A tyrosine on a loop beside a beta sheet marks this site on small ribosomal subunit protein bS6 from Aneurinibacillus aneurinilyticus. The binder is a nanobody, numbered sequentially rather than by an antibody scheme. All structures here are computed, and every verdict on binding comes from a prediction, not an experiment.

Target: MKCEFRIATCETGSLLVPYIIWGRLDQKEVNSMRKYEVMYILRPDLQEEATKANVERFSNVITEDGGEMEKVTEMGKKRLAYEIDDHREGFYVLMNFQSEPQAVNEMERLMKISDDVIRYLVVREDEK

Starting nanobody: EVQLVESGGGLVQAGGSLRLSCVASGIIDEISILAWYRQPPGNERDWVATIILSLKEYADSVKGRFTVSRDNAKNTLYLQMNSLEPEDTATYYCWDSETDIWGQGTLVTVSS

The predicted pose of the binder on its target:
């Protein structure tokens, strides 16, 4: 290669954004924090203590990774539009927060392996 | 009592689009789960899409083709159906989780 200013290709493997070579750094670093709305559904047969523990657990995943929790709403037990794992009801929790995507990825990982979470949905509010 | 009225159904060629509306005559709680179902001729009613606040969920058979939305000011639930196929032929119903009320349905026929 005749030009060493192709440093960006070493970092990403795909140089759709020539951010370092031409001083376009602001496109790579600007939007690490995103606004999210997450809804998850807990099993309806959990005791109150277990429900509260799950709410605290998933909130902490976001805040401990540097996220900023804006609101946590325990919407309560509601009928499901369709049956999930033989449940016709679920305990709905809504979280509104700002975080980097990595916190959401970890939250999703923990929700997927949890025996208490029967469904979750993630929406990034600034891309609706 | 709350009533739900669907509209916007009709006959459309395969590949076409329709937008269904569901207007509620009473107050629908903004945290209510609202959903669309469809009943193909001679079959049971199947779930199509759900909306709660800004969160949306779709059956696999319609994902990418259908979009659910709501207008709280008009107390109306919408279903935008694109790339329609003959197997989308059904009577479409809206449903409200809090009241467990169904509309009368609107017929969609997709011709090949």
């Amino acid at each position: 290669m005749k030009c060493e200013f192709r440093i960006a290709t070493c970092e990403t493997g795909s140089l759709l954004v020539p951010y370092i070579i031409w001083g376009r750094l602001d496109q790579k670093e600007v939007n690490s924090m995103r606004k999210y709305e997450v809804m998850y559904i807990l099993r309806p047969d959990l005791q109150e203590e277990a429900t509260k523990a799950n709410v605290e657990r998933f909130s902490n995943v976001i805040t401990e990774d540097g996220g900023e929790m804006e609101k946590v709403t325990e919407m309560g037990k509601k009928r499901l539009a369709y049956e999930i794992d033989d449940h016709r009801e679920g305990f709905y929790v809504l979280m509104n927060f700002q975080s980097e995507p990595q916190a959401v990825n970890e939250m999703e990982r923990l929700m997927k392996i949890s025996d208490d979470v029967i469904r979750y949905l993630v929406v990034r509010e600034d891309e609706k | 009592e709350v009533q739900l009225v669907e509209s916007g159904g009709g006959l459309v060629q395969a590949g076409g689009s329709l937008r269904l509306s569901c207007v509620a005559s009473g107050i629908i709680d903004e945290i209510s789960i609202l959903a669309w179902y469809r009943q193909p001729p001679g079959n049971e009613r199947d779930w199509v899409a759900t909306i709660i606040l800004s969160l949306k969920e779709y059956a696999d058979s319609v994902k990418g083709r259908f979009t659910v939305s709501r207008d709280n000011a008009k107390n109306t639930l919408y279903l935008q159906m694109n790339s329609l196929e003959p197997e989308d032929t059904a009577t479409y119903y809206c449903w409200d989780s809090e009241t467990d009320i169904w509309g009368q349905g609107t017929l969609v026929t997709v011709s090949s």

That tyrosine is target Tyr82, met by binder Trp47 and Glu57. The nanobody's CDR2 lies across the sheet, from target Glu37 and Met39 to Arg119, Leu121 and Val123. CDR1 reaches target Met75 and Tyr92, and CDR3 meets target Lys78 and Arg79. All replacements are in the nanobody, and each variant is compared with the template, the best design so far.

Glu57Met ranks lower than the starting template. The glutamate forms a salt bridge with target Arg119, hydrogen-bonds to Tyr82 and lies against Leu121. Methionine has the length but lacks the carboxylate, a likely reason the model cannot place this variant reliably.

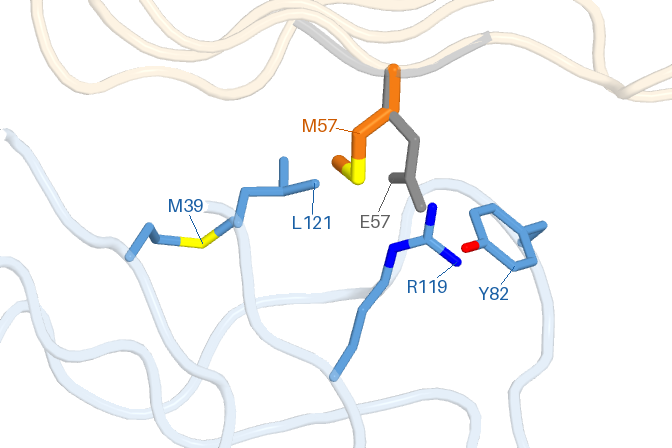
Glu57Met near target Tyr82, Arg119 and Leu121, with the old side chain gray, the new one orange and target residues blue. Throughout, dashed lines are the polar contacts of just the one model drawn; the description keeps to bonds found in a majority of the models.

Ile33Ser + Ile52Phe + Ser54Gly also underperforms in silico. Binder Ile33 rests on target Lys78 and Tyr92, Ile52 on Met39 and Met75, and Ser54 hydrogen-bonds to Glu37 and Lys128. The variant's placement is uncertain, and no one replacement can be blamed.

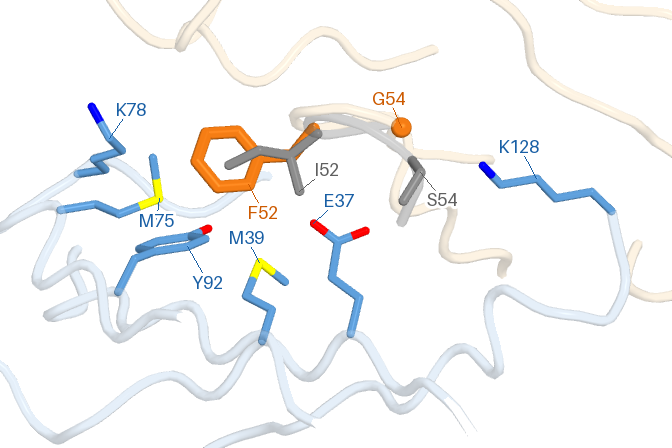
Ile52Phe and Ser54Gly near target Glu37, Met39 and Met75.

Ile31Leu + Leu53Lys gives a large predicted gain and becomes the template. Leu53 only grazes target Glu37 and Leu94, whereas lysine lies against both and forms a salt bridge with Glu37. Binder Ser54 adds a backbone hydrogen bond to Glu37 but loses Lys128. Position 31 loosens its contact with target Met75, which binder Ile33 picks up. The new charge pair is the likelier cause, though it is not isolated.

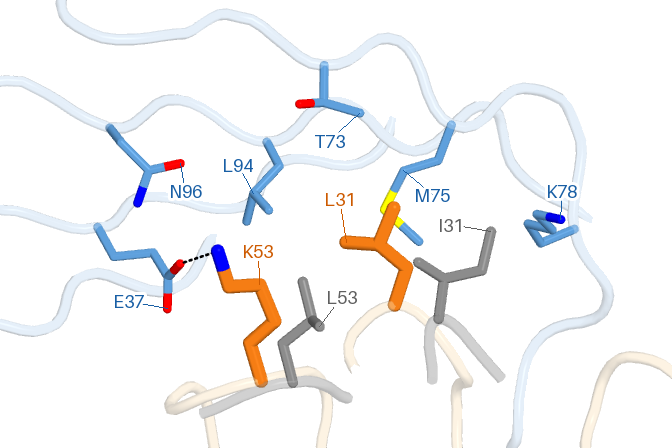
Leu53Lys and Ile31Leu near target Glu37, Met75 and Leu94.

Ser54Val + Leu55Trp + Glu57Asp ranks far lower. Valine loses the serine's hydrogen bonds to target Glu37, and tryptophan shifts toward Arg119, leaving Glu37, Val122 and Val123. Aspartate keeps the bonds to target Tyr82 and Arg119, so suspicion falls mainly on the other replacements.

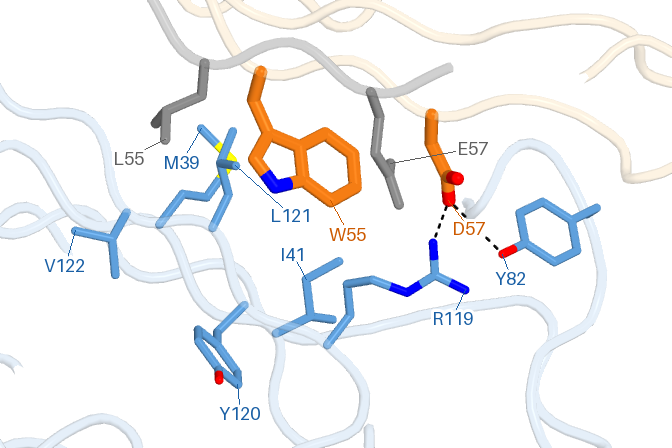
Leu55Trp and Glu57Asp near target Met39, Tyr82, Arg119 and Leu121.

With Glu57Leu + Ser97Gly, the predicted loss is large. This removes both the acid facing target Arg119 and a CDR3 hydroxyl that bonds to the backbone of target Arg79. Either could matter, and no dependable complex emerges.

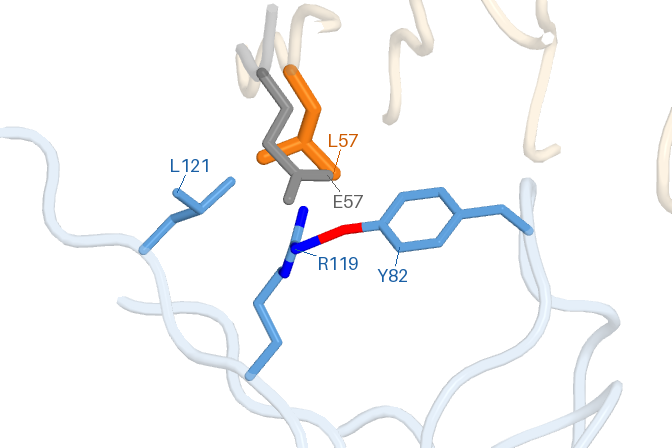
Glu57Leu near target Tyr82, Arg119 and Leu121.

Ser97Asn outperforms the template in silico and replaces it. Asparagine keeps the hydrogen bond to the backbone of target Arg79 and adds one through its own backbone, which plausibly secures CDR3 at the end of that strand.

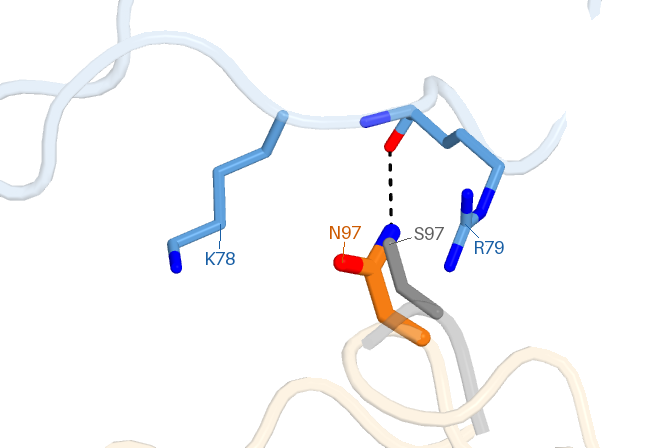
Ser97Asn near target Lys78 and Arg79.

Leu31Tyr ranks about level, so leucine stays. Where leucine brushes target Thr73, Met75 and Leu94, tyrosine settles against Thr73 and Leu94 and hydrogen-bonds to Lys71. These extra contacts bring no evident benefit.

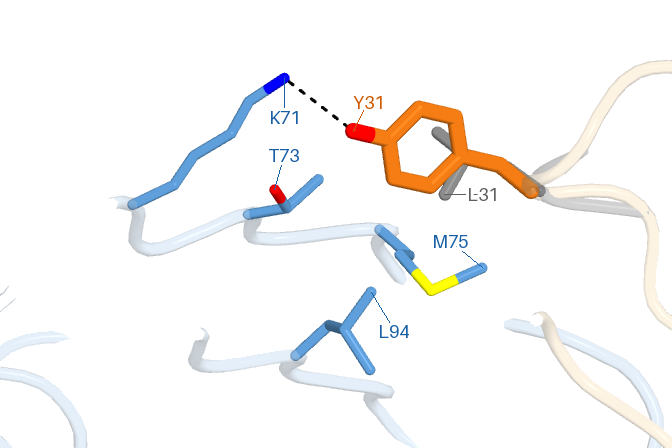
Leu31Tyr near target Lys71, Thr73, Met75 and Leu94.

Ile33Val + Lys56Leu + Trp95Val underperforms badly in silico, leaving the binding mode unresolved. Binder Ile33 covers target Met75, Lys78 and Tyr92, and Trp95 covers Ala81, while Lys56 only skims Leu121. Shrinking the hydrophobic side chains may leave gaps.

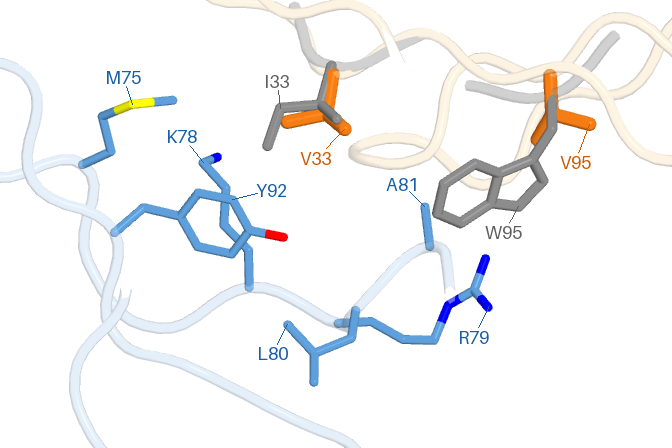
Ile33Val and Trp95Val near target Met75, Ala81 and Tyr92.

Lys56Arg + Glu57Lys brings a large predicted loss. Arg56 finds no lasting partner. Lys57 still touches target Leu121 but loses Tyr82 and Arg119, and putting a positive charge beside that arginine is probably unfavorable.

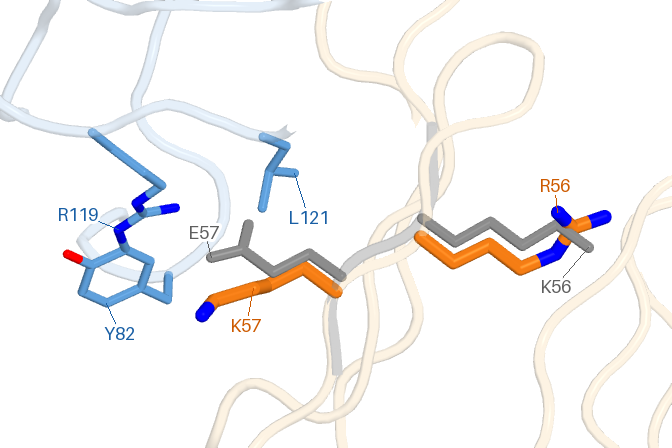
Glu57Lys and Lys56Arg near target Tyr82, Arg119 and Leu121.

Asn97Arg alone ranks far lower and yields no trustworthy pose. In place of a compact amide bonded to target Arg79, a long cation may crowd the spot or be repelled by target Lys78 and Arg79.

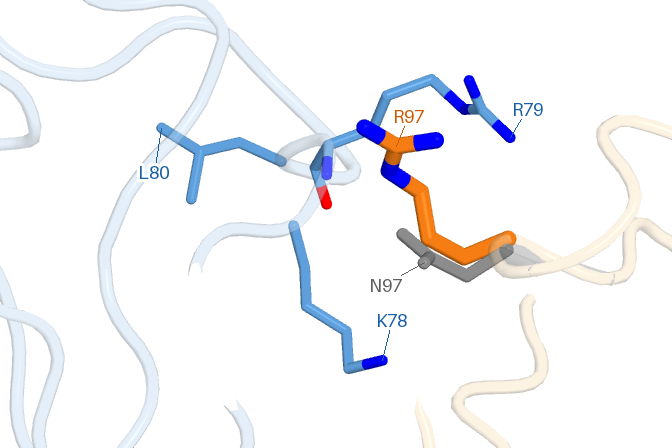
Asn97Arg, laid onto the earlier design's pose, near target Lys78, Arg79 and Leu80.

Ile52Leu + Leu55Ile + Thr99Asn ranks higher and is the new template. Leu52 reaches target Met39 as well as Met75. Ile55 trades target Val122 for Val38 and keeps Glu37, Met39, Leu121 and Val123. Position 99, in CDR3, only brushes target Arg79 either way. A closer hydrophobic fit could explain the gain, but the credit cannot be divided.

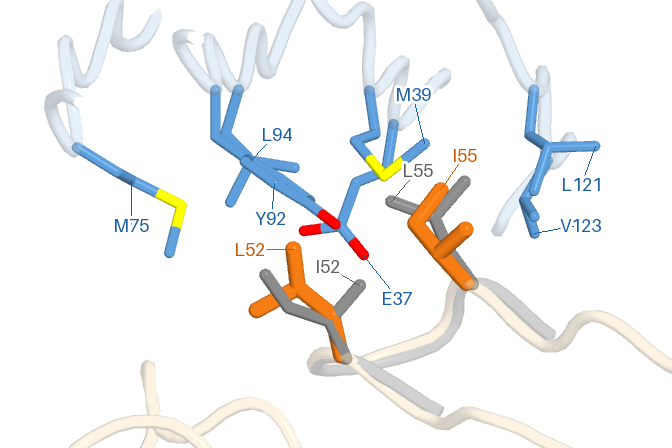
Leu55Ile and Ile52Leu near target Met39, Met75, Leu121 and Val123.

For Ser54Lys + Ile55Tyr, the result is a large predicted loss. Lysine forms salt bridges with target Glu37 and Glu125, and tyrosine hydrogen-bonds to Glu37. However, the serine's hydrogen bonds disappear, as do the contact with target Val38 and binder Asn97's backbone bond to Arg79. The added bulk may unseat the nanobody.

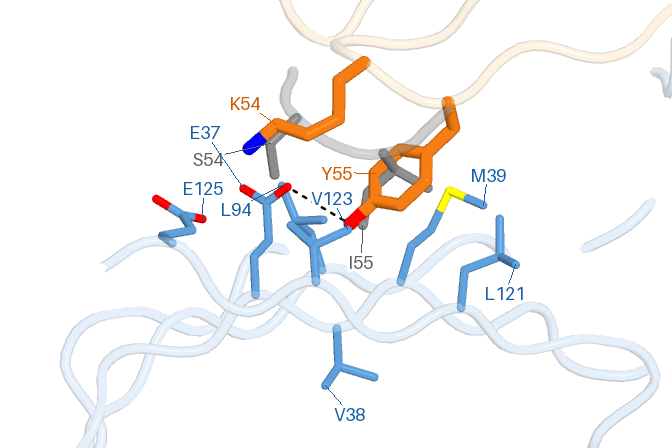
Ile55Tyr and Ser54Lys near target Glu37, Val38, Val123 and Glu125.

Leu31Asn + Asp100Arg ranks far lower, with no reliable docking. Leu31 has only light contacts, but Asp100 forms a salt bridge with target Arg79, making the charge reversal the stronger suspect.

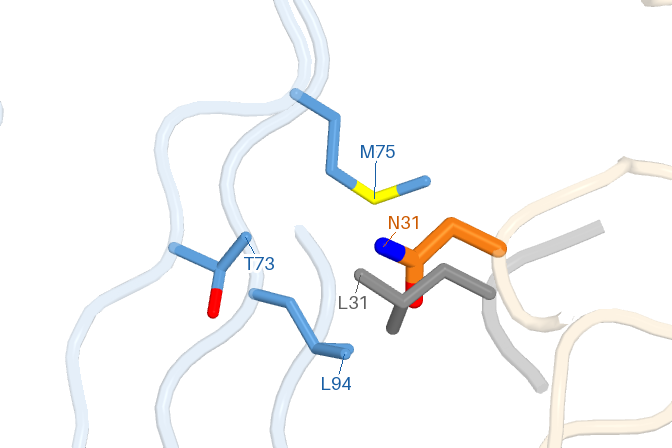
Leu31Asn near target Thr73, Met75 and Leu94.

Ile33Arg underperforms by a wide margin in silico. Arginine hydrogen-bonds to target Tyr92 and the Arg79 backbone but gives up isoleucine's contact with Met75. Binder Tyr37 and Trp95 also lose their packing against target Ala81, and Asn97 its backbone bond. The new bonds apparently come at the neighbors' expense.

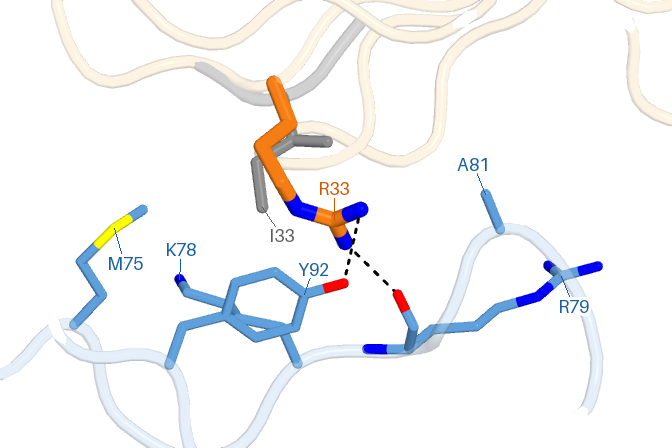
Ile33Arg near target Met75, Arg79, Ala81 and Tyr92.

Glu57Asp leaves the ranking essentially unchanged, and the template keeps glutamate. The shorter acid still bonds to target Tyr82 and Arg119 and touches Leu121, suggesting that the carboxylate matters more than its reach.

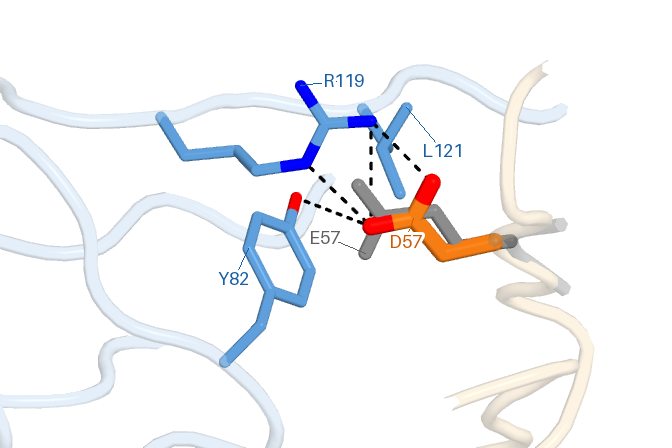
Glu57Asp near target Tyr82, Arg119 and Leu121.

A large predicted loss follows Leu52Ile + Glu57Trp + Asp100Trp. Ile52 adds target Tyr92, Trp57 lies against Met39 and Leu121, and Trp100 spreads over Arg79, Leu80 and Ala81. That greasy contact seems a poor exchange for the salt bridges to target Arg119 and Arg79 and the hydrogen bond to Tyr82.

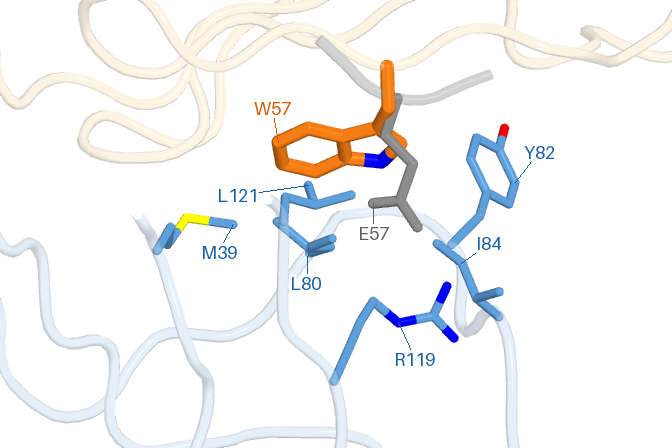
Glu57Trp near target Met39, Tyr82, Arg119 and Leu121.

Ser54Gly + Asn97Gly ranks much lower. Gly54 loses the hydrogen bonds to target Glu37, and Gly97 keeps only its backbone bond to Arg79. Nearby contacts with target Val38, Met39 and Met75 thin out too, perhaps because the loops are less firmly held.

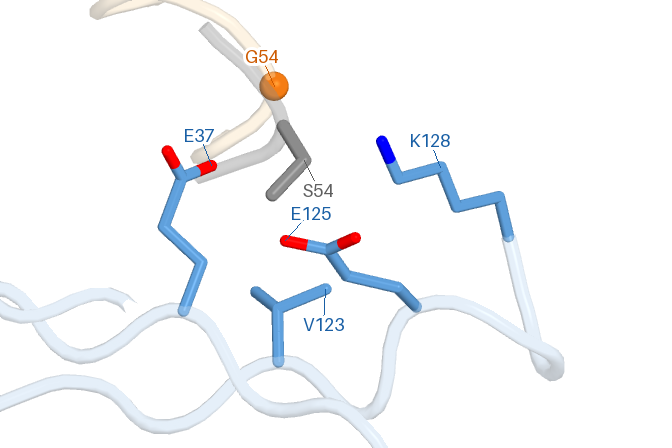
Ser54Gly near target Glu37, Val123 and Glu125.

Ile55Val + Glu57Asp roughly ties with the template and is not adopted. Valine keeps isoleucine's partners except target Val38, and aspartate preserves the bonds to Tyr82 and Arg119. Modest shortening appears tolerable when the chemistry is retained.

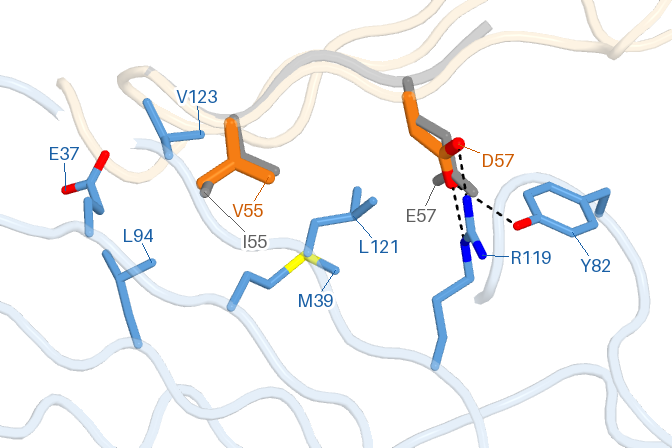
Ile55Val and Glu57Asp near target Met39, Tyr82, Arg119 and Leu121.

Ser54Thr + Ile55Lys + Glu57Arg ranks far lower, and its pose is uncertain. It adds a methyl to the serine bonded to target Glu37, puts a charge on the hydrophobic patch around Met39 and Leu121, and sets arginine opposite Arg119. The charges are plausible culprits, though neither is tested alone.

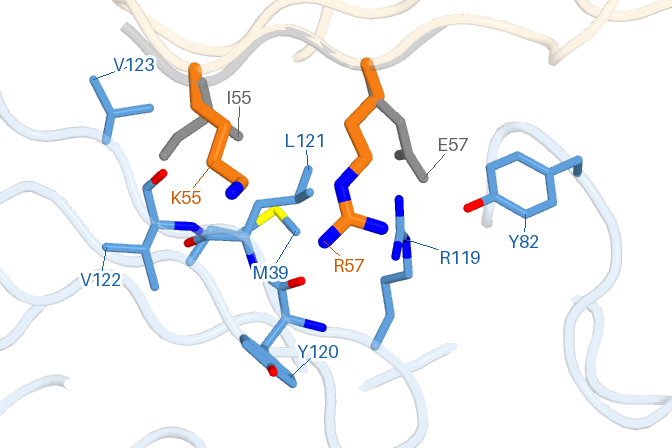
Ile55Lys and Glu57Arg, laid onto the earlier design's pose, near target Met39, Arg119 and Leu121.

The best design overall carries Ile31Leu + Ile52Leu + Leu53Lys + Leu55Ile + Ser97Asn + Thr99Asn. It ranks far higher than the start, with a confidently predicted interface.

Final nanobody: EVQLVESGGGLVQAGGSLRLSCVASGIIDELSILAWYRQPPGNERDWVATILKSIKEYADSVKGRFTVSRDNAKNTLYLQMNSLEPEDTATYYCWDNENDIWGQGTLVTVSS

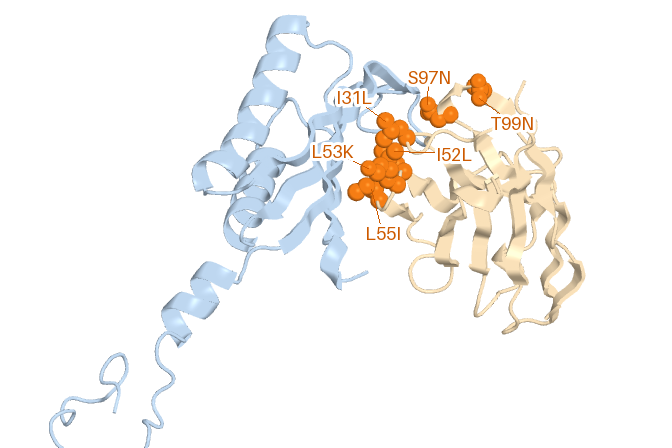
The final complex, with the target pale blue, the binder pale orange and side chains that differ from the start as orange spheres.

The predictions favor aliphatic packing on this target's sheet, surrounded by matched polar groups. That means isoleucine at binder position 33 and leucine at 52 against target Met75, with isoleucine or valine at 55 over Met39, Leu121 and Val123. Binder Tyr37, Trp47 and Trp95 cover target Ala81 and Tyr82 in the best design, while position 31 accepts leucine or tyrosine.

Among polar groups, the predictions favor either acid at binder position 57 for target Tyr82 and Arg119, lysine at 53 and serine at 54 for Glu37, and asparagine at 97 for the Arg79 backbone. Binder Glu98 and Asp100 pair with target Lys78 and Arg79. Arginine at 33 or 97 and loss of the acid at 57 are disfavored. So, on evidence from combined replacements only, are aromatics at 55, changes to Ser54 and loss of the acid at 100. Extra contacts are not expected to help when they displace these pairings.